# Refining a nanobody against yeast PCF11

The target was the PCF11 protein of Saccharomyces cerevisiae, and the binder was a nanobody of 112 residues.

Target sequence: MDHDTEVIVKDFNSILEELTFNSRPIITTLTKLAEENISCAQYFVDAIESRIEKCMPKQKLYAFYALDSICKNVGSPYTIYFSRNLFNLYKRTYLLVDNTTRTKLINMFKLWLNPNDTGLPLFEGSALEKIEQFLIKASAAALE

Starting design: EVQLVESGGGLVQAGGSLRLSCVASGIPISSMFLAWYRQPPGNERDWVATIINKYENYADSVKGRFTVSRDNAKNTLYLQMNSLEPEDTATYYCWDIRRGIWGQGTLVTVSS

Here is the predicted structure of the unmutated complex.
Amino acid sequence: MDHDTEVIVKDFNSILEELTFNSRPIITTLTKLAEENISCAQYFVDAIESRIEKCMPKQKLYAFYALDSICKNVGSPYTIYFSRNLFNLYKRTYLLVDNTTRTKLINMFKLWLNPNDTGLPLFEGSALEKIEQFLIKASAAALE
Amino acid sequence: EVQLVESGGGLVQAGGSLRLSCVASGIPISSMFLAWYRQPPGNERDWVATIINKYENYADSVKGRFTVSRDNAKNTLYLQMNSLEPEDTATYYCWDIRRGIWGQGTLVTVSS
Repeated sequence: MDHDTEVIVKDFNSILEELTFNSRPIITTLTKLAEENISCAQYFVDAIESRIEKCMPKQKLYAFYALDSICKNVGSPYTIYFSRNLFNLYKRTYLLVDNTTRTKLINMFKLWLNPNDTGLPLFEGSALEKIEQFLIKASAAALE
Repeated sequence: EVQLVESGGGLVQAGGSLRLSCVASGIPISSMFLAWYRQPPGNERDWVATIINKYENYADSVKGRFTVSRDNAKNTLYLQMNSLEPEDTATYYCWDIRRGIWGQGTLVTVSS
């Protein structure tokens, strides 16, 4: 990793650490960095995935909002890279968070299935199918 | 104690320009994550612009017309507003993103 890439990735990580609430200024800044620095995409994906795993349960949703913003506004390669671990990250988060946050995660997932009424999902179909089946099972269990 | 004080608001005709200032005290402005918000009469506060490190970002409604900048020596954040329209009428606030601190606001009125 060259010096310019190290600086950009370090900035991205430091800004991401401040994402402790639903902060439009932070999310839009991360999204702009992702858009302007496609060559760093795998590093940014790794940073967001690590944030989702490491941060407090109440903050995990905001890291998912950053993931959502980058994928919606920039697209490829982020939609491909995030798809690789999306189901596991989504499932683990869903199991750790409260019901209010679960509702917001479900609403976000529904938008991923058809984000612009185009019939084209935001992420790879296999990841979205796994999330859907998980949510169906989780919903059936909650009826008991 | 960290404080933010906005100034430079006033009455301006449509098409005109105005420069807002936000003076920080308590810490160097170079270490702050800062944003401008505005609250139109009877409405919620809306995001306008952000400056975080060297990265600037703008709401679509102000892109190309507004510019955010800092003067570290004066510990001041600026918002340069050009091509103003009546829809830009609002109280403008600077906001310390990390600490959650707002200034008191400065009123901008754009007349047709």

Residues are numbered sequentially along each chain, without an antibody numbering scheme. All structures were computed, and every change in binding reflects a model's assessment of the predicted interface rather than a measurement.

The starting design sat against a mostly helical surface. Its CDR2 reached target D11, I15, I26, T28, T29, K32 and L33, while CDR3 met target E18, F21, P25 and I26. F33 in CDR1 touched target I15 and E18, and framework residues Y37 and W47 rested on target P25 and R24, respectively. Each step edited the working design, meaning the best one so far, and was compared with it.

## 1. I52K

Binder I52, in CDR2, packed against target I15, I26 and T29. Once I52K was made, the predicted interaction was severely undermined. The model could not place the binder confidently, perhaps because a charged lysine suited this largely nonpolar patch poorly. The edit was dropped.

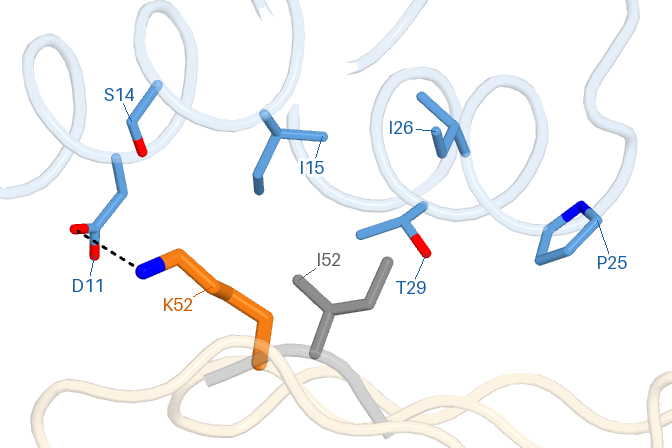
I52K near target I15, I26 and T29, with the old side chain gray, the new one orange and target residues blue. Here and below, any dashes link polar atoms that lie close in one sampled model; the text follows the consensus of the predictions, so the two can differ.

## 2. I97V/G100Q

In CDR3, I97 lay against target P25 and I26, while G100 had no steady contact. The pair brought a large improvement in predicted binding and entered the working design. V97 kept both contacts, Q100 reached target F21, and binder N57 picked up target K32. The added side chain at 100 may have extended the interface, but neither edit was tested alone.

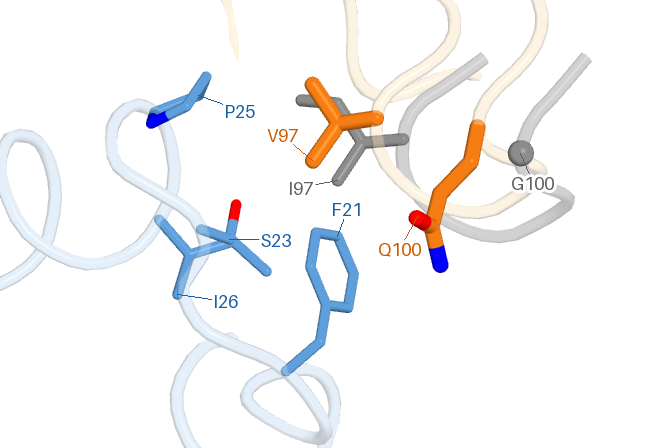
I97V/G100Q with target F21, S23, P25 and I26.

## 3. E56I

E56, in CDR2, made a backbone hydrogen bond to target K32. The model indicated that E56I would probably improve binding, and it was kept. Yet I56 made no steady contact, and binder N57 lost its hydrogen bond to the backbone of target T28. The contacts did not explain the gain.

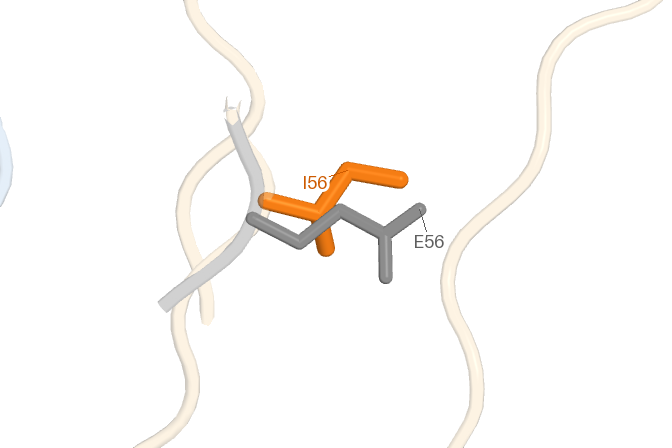
E56I, with no target residue close enough to be drawn.

## 4. F33I

In the working design, F33 of CDR1 rested on target E18. F33I pushed predicted binding essentially nowhere, so phenylalanine stayed. I33 still touched E18, although binder I52 lost target P25 and I26, and binder Y55 lost target T29. An aromatic ring seemed dispensable here.

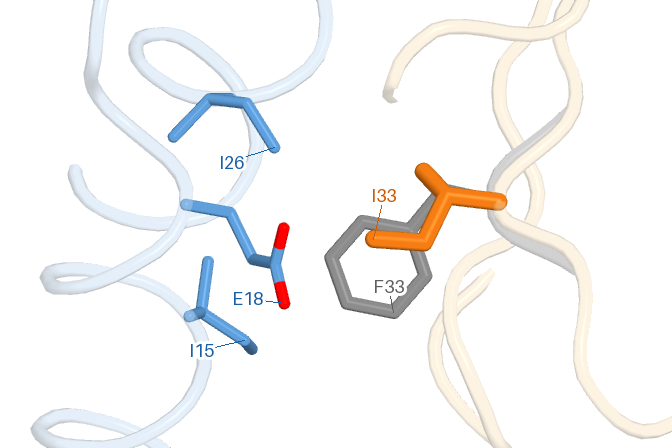
F33I with target I15, E18 and I26.

## 5. I52L/Q100I

Binder I52 contacted target I15, P25, I26 and T29, and Q100 leaned on target F21. According to the model, I52L/Q100I sharply decreased binding, and the pair was discarded. No reliable binding position emerged. Leucine branches differently from isoleucine and may have fitted badly, but replacing the glutamine could equally have been responsible.

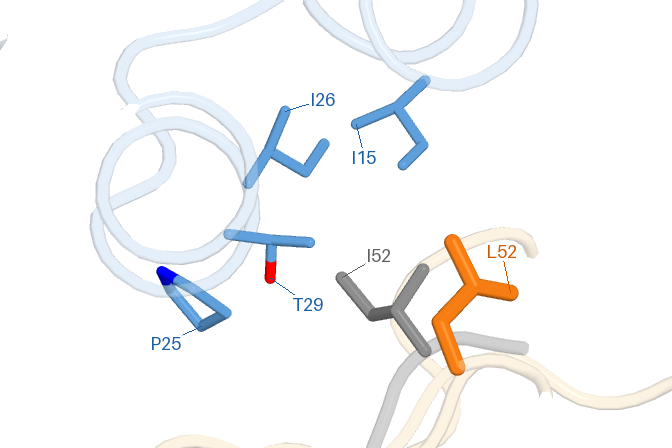
I52L with target I15, P25, I26 and T29.

## 6. N57T

N57, in CDR2, by now packed only on target K32. With N57T in place, the predicted interaction was strengthened, and the edit was carried forward. T57 kept K32 while packing against and hydrogen-bonding to target T28. Binder W47 also gained target P25 as I52 lost it. Threonine's compact pairing of hydroxyl and methyl groups plausibly suited this partly polar spot.

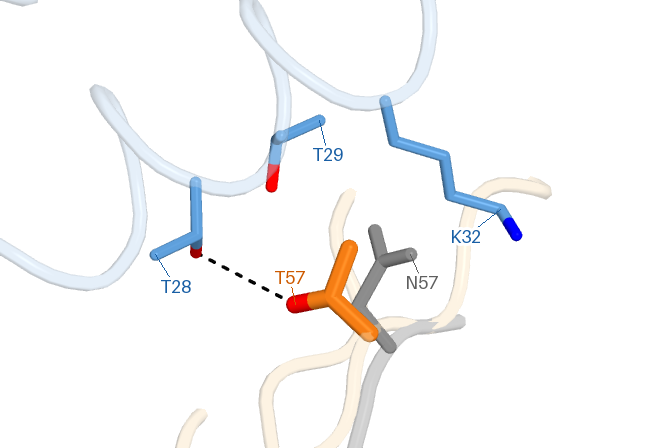
N57T with target T28, T29 and K32.

## 7. A35P

A35, in CDR1, touched target P25. A35P was a large regression in predicted binding and was set aside. P35 still met that target proline, and binder V97 gained target F21, but T57 lost its hydrogen bond to target T28. Proline restricts the backbone and lacks an amide hydrogen, so it may have distorted the strand supporting the binding surface.

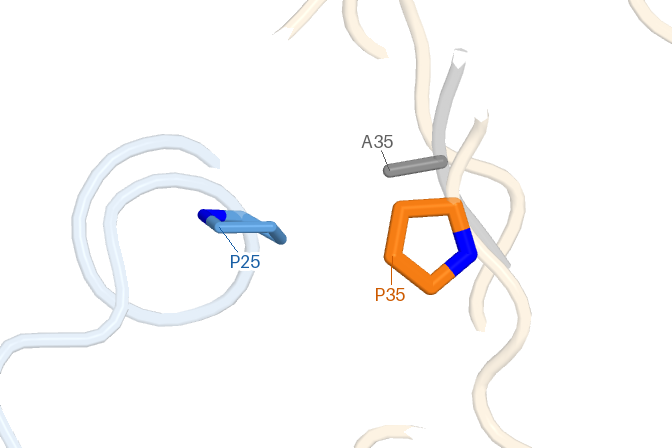
A35P with target P25.

## 8. T50Q/T57E

In CDR2, T50 packed on target P25, while T57 touched target K32 and hydrogen-bonded to target T28. The prediction was that T50Q/T57E would compromise binding, so both threonines stayed. Q50 formed hydrogen bonds to target T29 and the P25 backbone, and E57 kept its packing but lost its hydrogen bond. Binder A35, Y37 and W47 all left target P25, suggesting that the new polar contacts did not repay the lost packing.

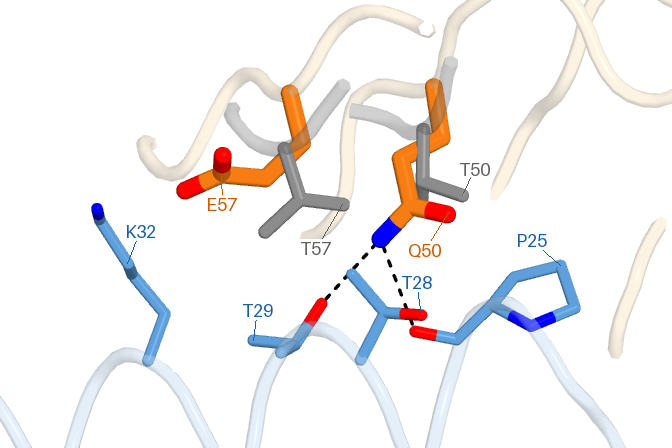
T50Q/T57E with target P25, T28, T29 and K32.

## 9. T50F/I56Q

Binder T50 sat on target P25, and I56 only grazed target K32. Together, T50F/I56Q pushed predicted binding far downward and were not kept. F50 contacted target P25 and I26, Q56 made a backbone hydrogen bond to target K32, and binder D46 gained a salt bridge with target R24. However, binder A35 and Y37 lost target P25, and I52 lost target I26. As in step 8, a larger residue at 50 may have crowded out its neighbors, though neither step isolated it.

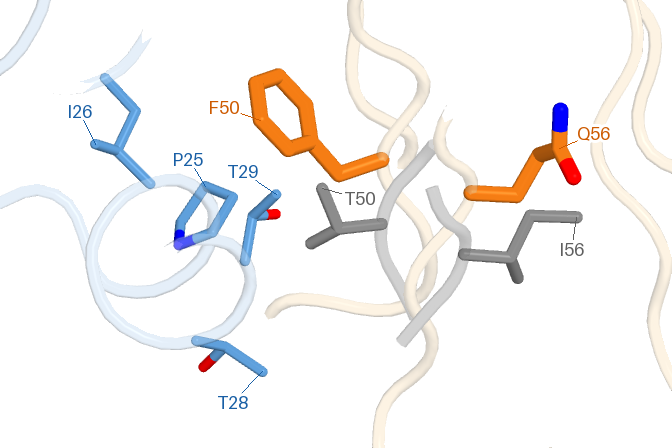
T50F/I56Q with target P25, I26, T28 and T29.

## 10. Y55S/V97A

Y55, in CDR2, hydrogen-bonded to target D11 and packed on D11, I15, T29 and L33. Binder V97 covered target P25 and I26. According to the model, Y55S/V97A greatly decreased binding, and the working design stood. Both smaller residues merely brushed the target. Binder N53 gained a hydrogen bond to target D11, but this apparently could not offset the packing lost at two sites.

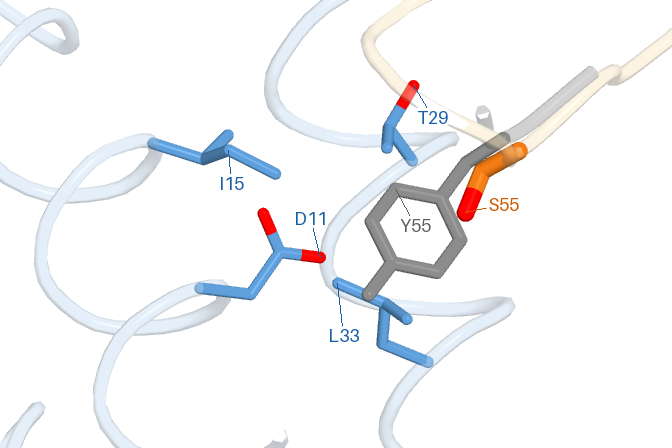
Y55S with target D11, I15, T29 and L33.

## 11. S31E

S31, in CDR1, had no lasting contact with the target. After S31E, the predicted interaction remained about as before, and serine was retained. E31 found no steady partner either, which probably explained why the added charge mattered little.

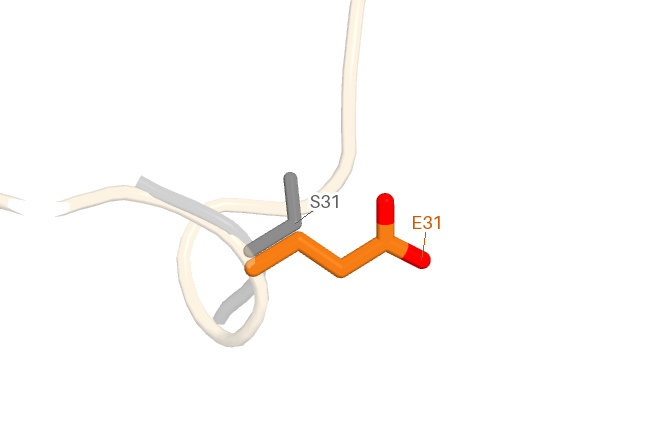
S31E, with no target residue close enough to be drawn.

## 12. I56T

Binder I56 made only glancing contact with target K32. I56T brought no real change in predicted binding and was not adopted. T56 restored the backbone hydrogen bond to K32 that E56 had made, so that bond seemed to count for little.

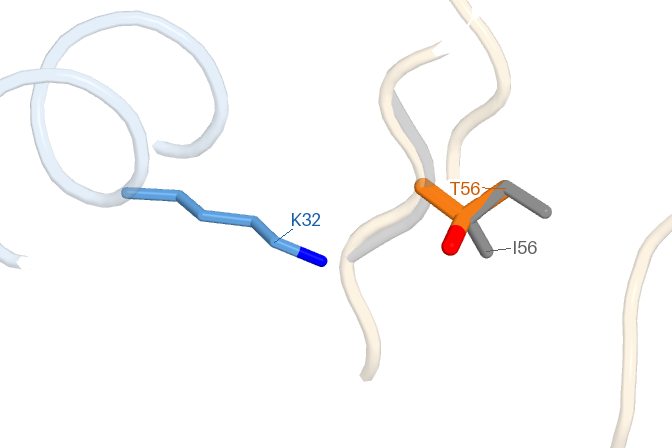
I56T with target K32.

## 13. I52H

Binder I52 lay across target I15, I26 and T29. The model suggested that I52H would impair binding, so isoleucine remained. H52 held only I15, while binder F33 shifted from target E18 to P25 and I26. A flat, polar ring probably filled this patch less well than isoleucine did.

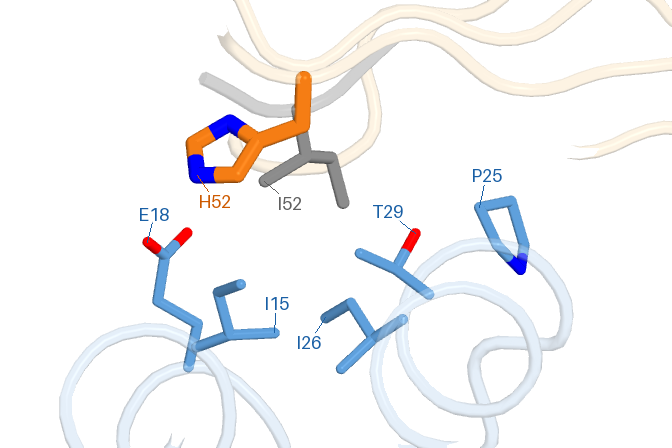
I52H with target I15, E18, P25, I26 and T29.

## 14. N53Y/R98K

N53, in CDR2, scarcely reached target D11 and I15. R98, in CDR3, packed on target E18 and formed a salt bridge with it. N53Y/R98K pushed predicted binding upward and joined the working design. Y53 packed on target D11, S14 and I15. K98 still touched E18 without the salt bridge, and binder T57 lost its hydrogen bond to target T28. The tyrosine's broader contact may have outweighed these losses, although the edits were not separated.

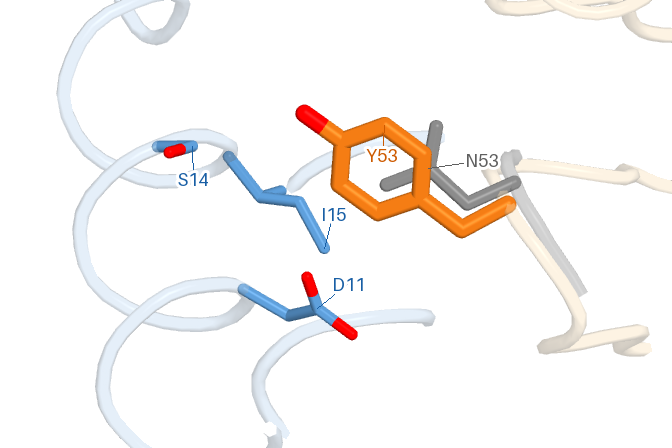
N53Y with target D11, S14 and I15.

## 15. Y55L/T57D

Binder Y55 hydrogen-bonded to target D11 and packed on D11, I15 and L33, while T57 rested on target K32. According to the model, Y55L/T57D decreased binding steeply, and the pair was rejected. L55 touched target T29 and L33 but lost D11 and I15. D57 packed on target K32 without forming a salt bridge. Losing the tyrosine's reach was a plausible cause, but the aspartate may also have contributed.

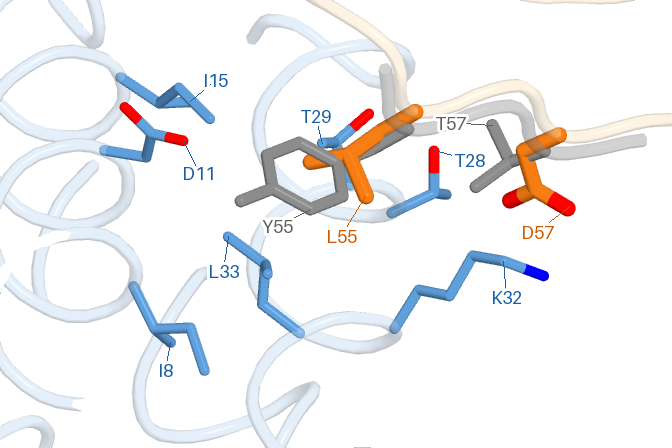
Y55L/T57D with target I8, D11, I15, T28, T29, K32 and L33.

## The final design

The best design came from step 14 and carried N53Y/E56I/N57T/I97V/R98K/G100Q. Its interface was modelled confidently, and its predicted binding was far better than that of the starting design.

Final design: EVQLVESGGGLVQAGGSLRLSCVASGIPISSMFLAWYRQPPGNERDWVATIIYKYITYADSVKGRFTVSRDNAKNTLYLQMNSLEPEDTATYYCWDVKRQIWGQGTLVTVSS

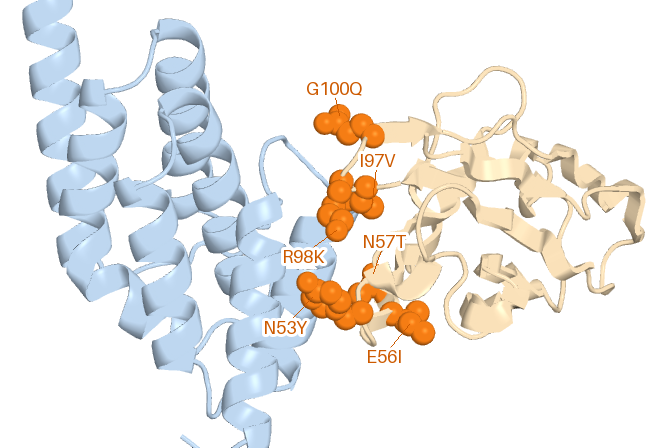
The final complex, with the target pale blue, the binder pale orange and side chains that differ from the start as orange spheres.

## What the target wants from a binder

The predictions favored close packing on target I15, P25 and I26. Isoleucine at binder 52 outperformed lysine and histidine, and A35, Y37, W47, T50 and V97 together covered target P25. The best design also placed tyrosines at 53 and 55 against target D11 and I15, threonine at 57 against target K32, and W95 and Q100 against target F21. Binder F33 and K98 covered target E18, with no salt bridge needed. Positions 31, 33 and 56 tolerated the single edits tried on the working design in steps 11, 4 and 12.

The predictions argued against proline at 35 and charged or polar replacements at 52. Less certainly, because these edits came in pairs, they disfavored larger residues at 50, acidic residues at 57, and smaller ones at 55 or alanine at 97. Extra hydrogen bonds and salt bridges did not rescue designs that gave up packing at the center of the interface.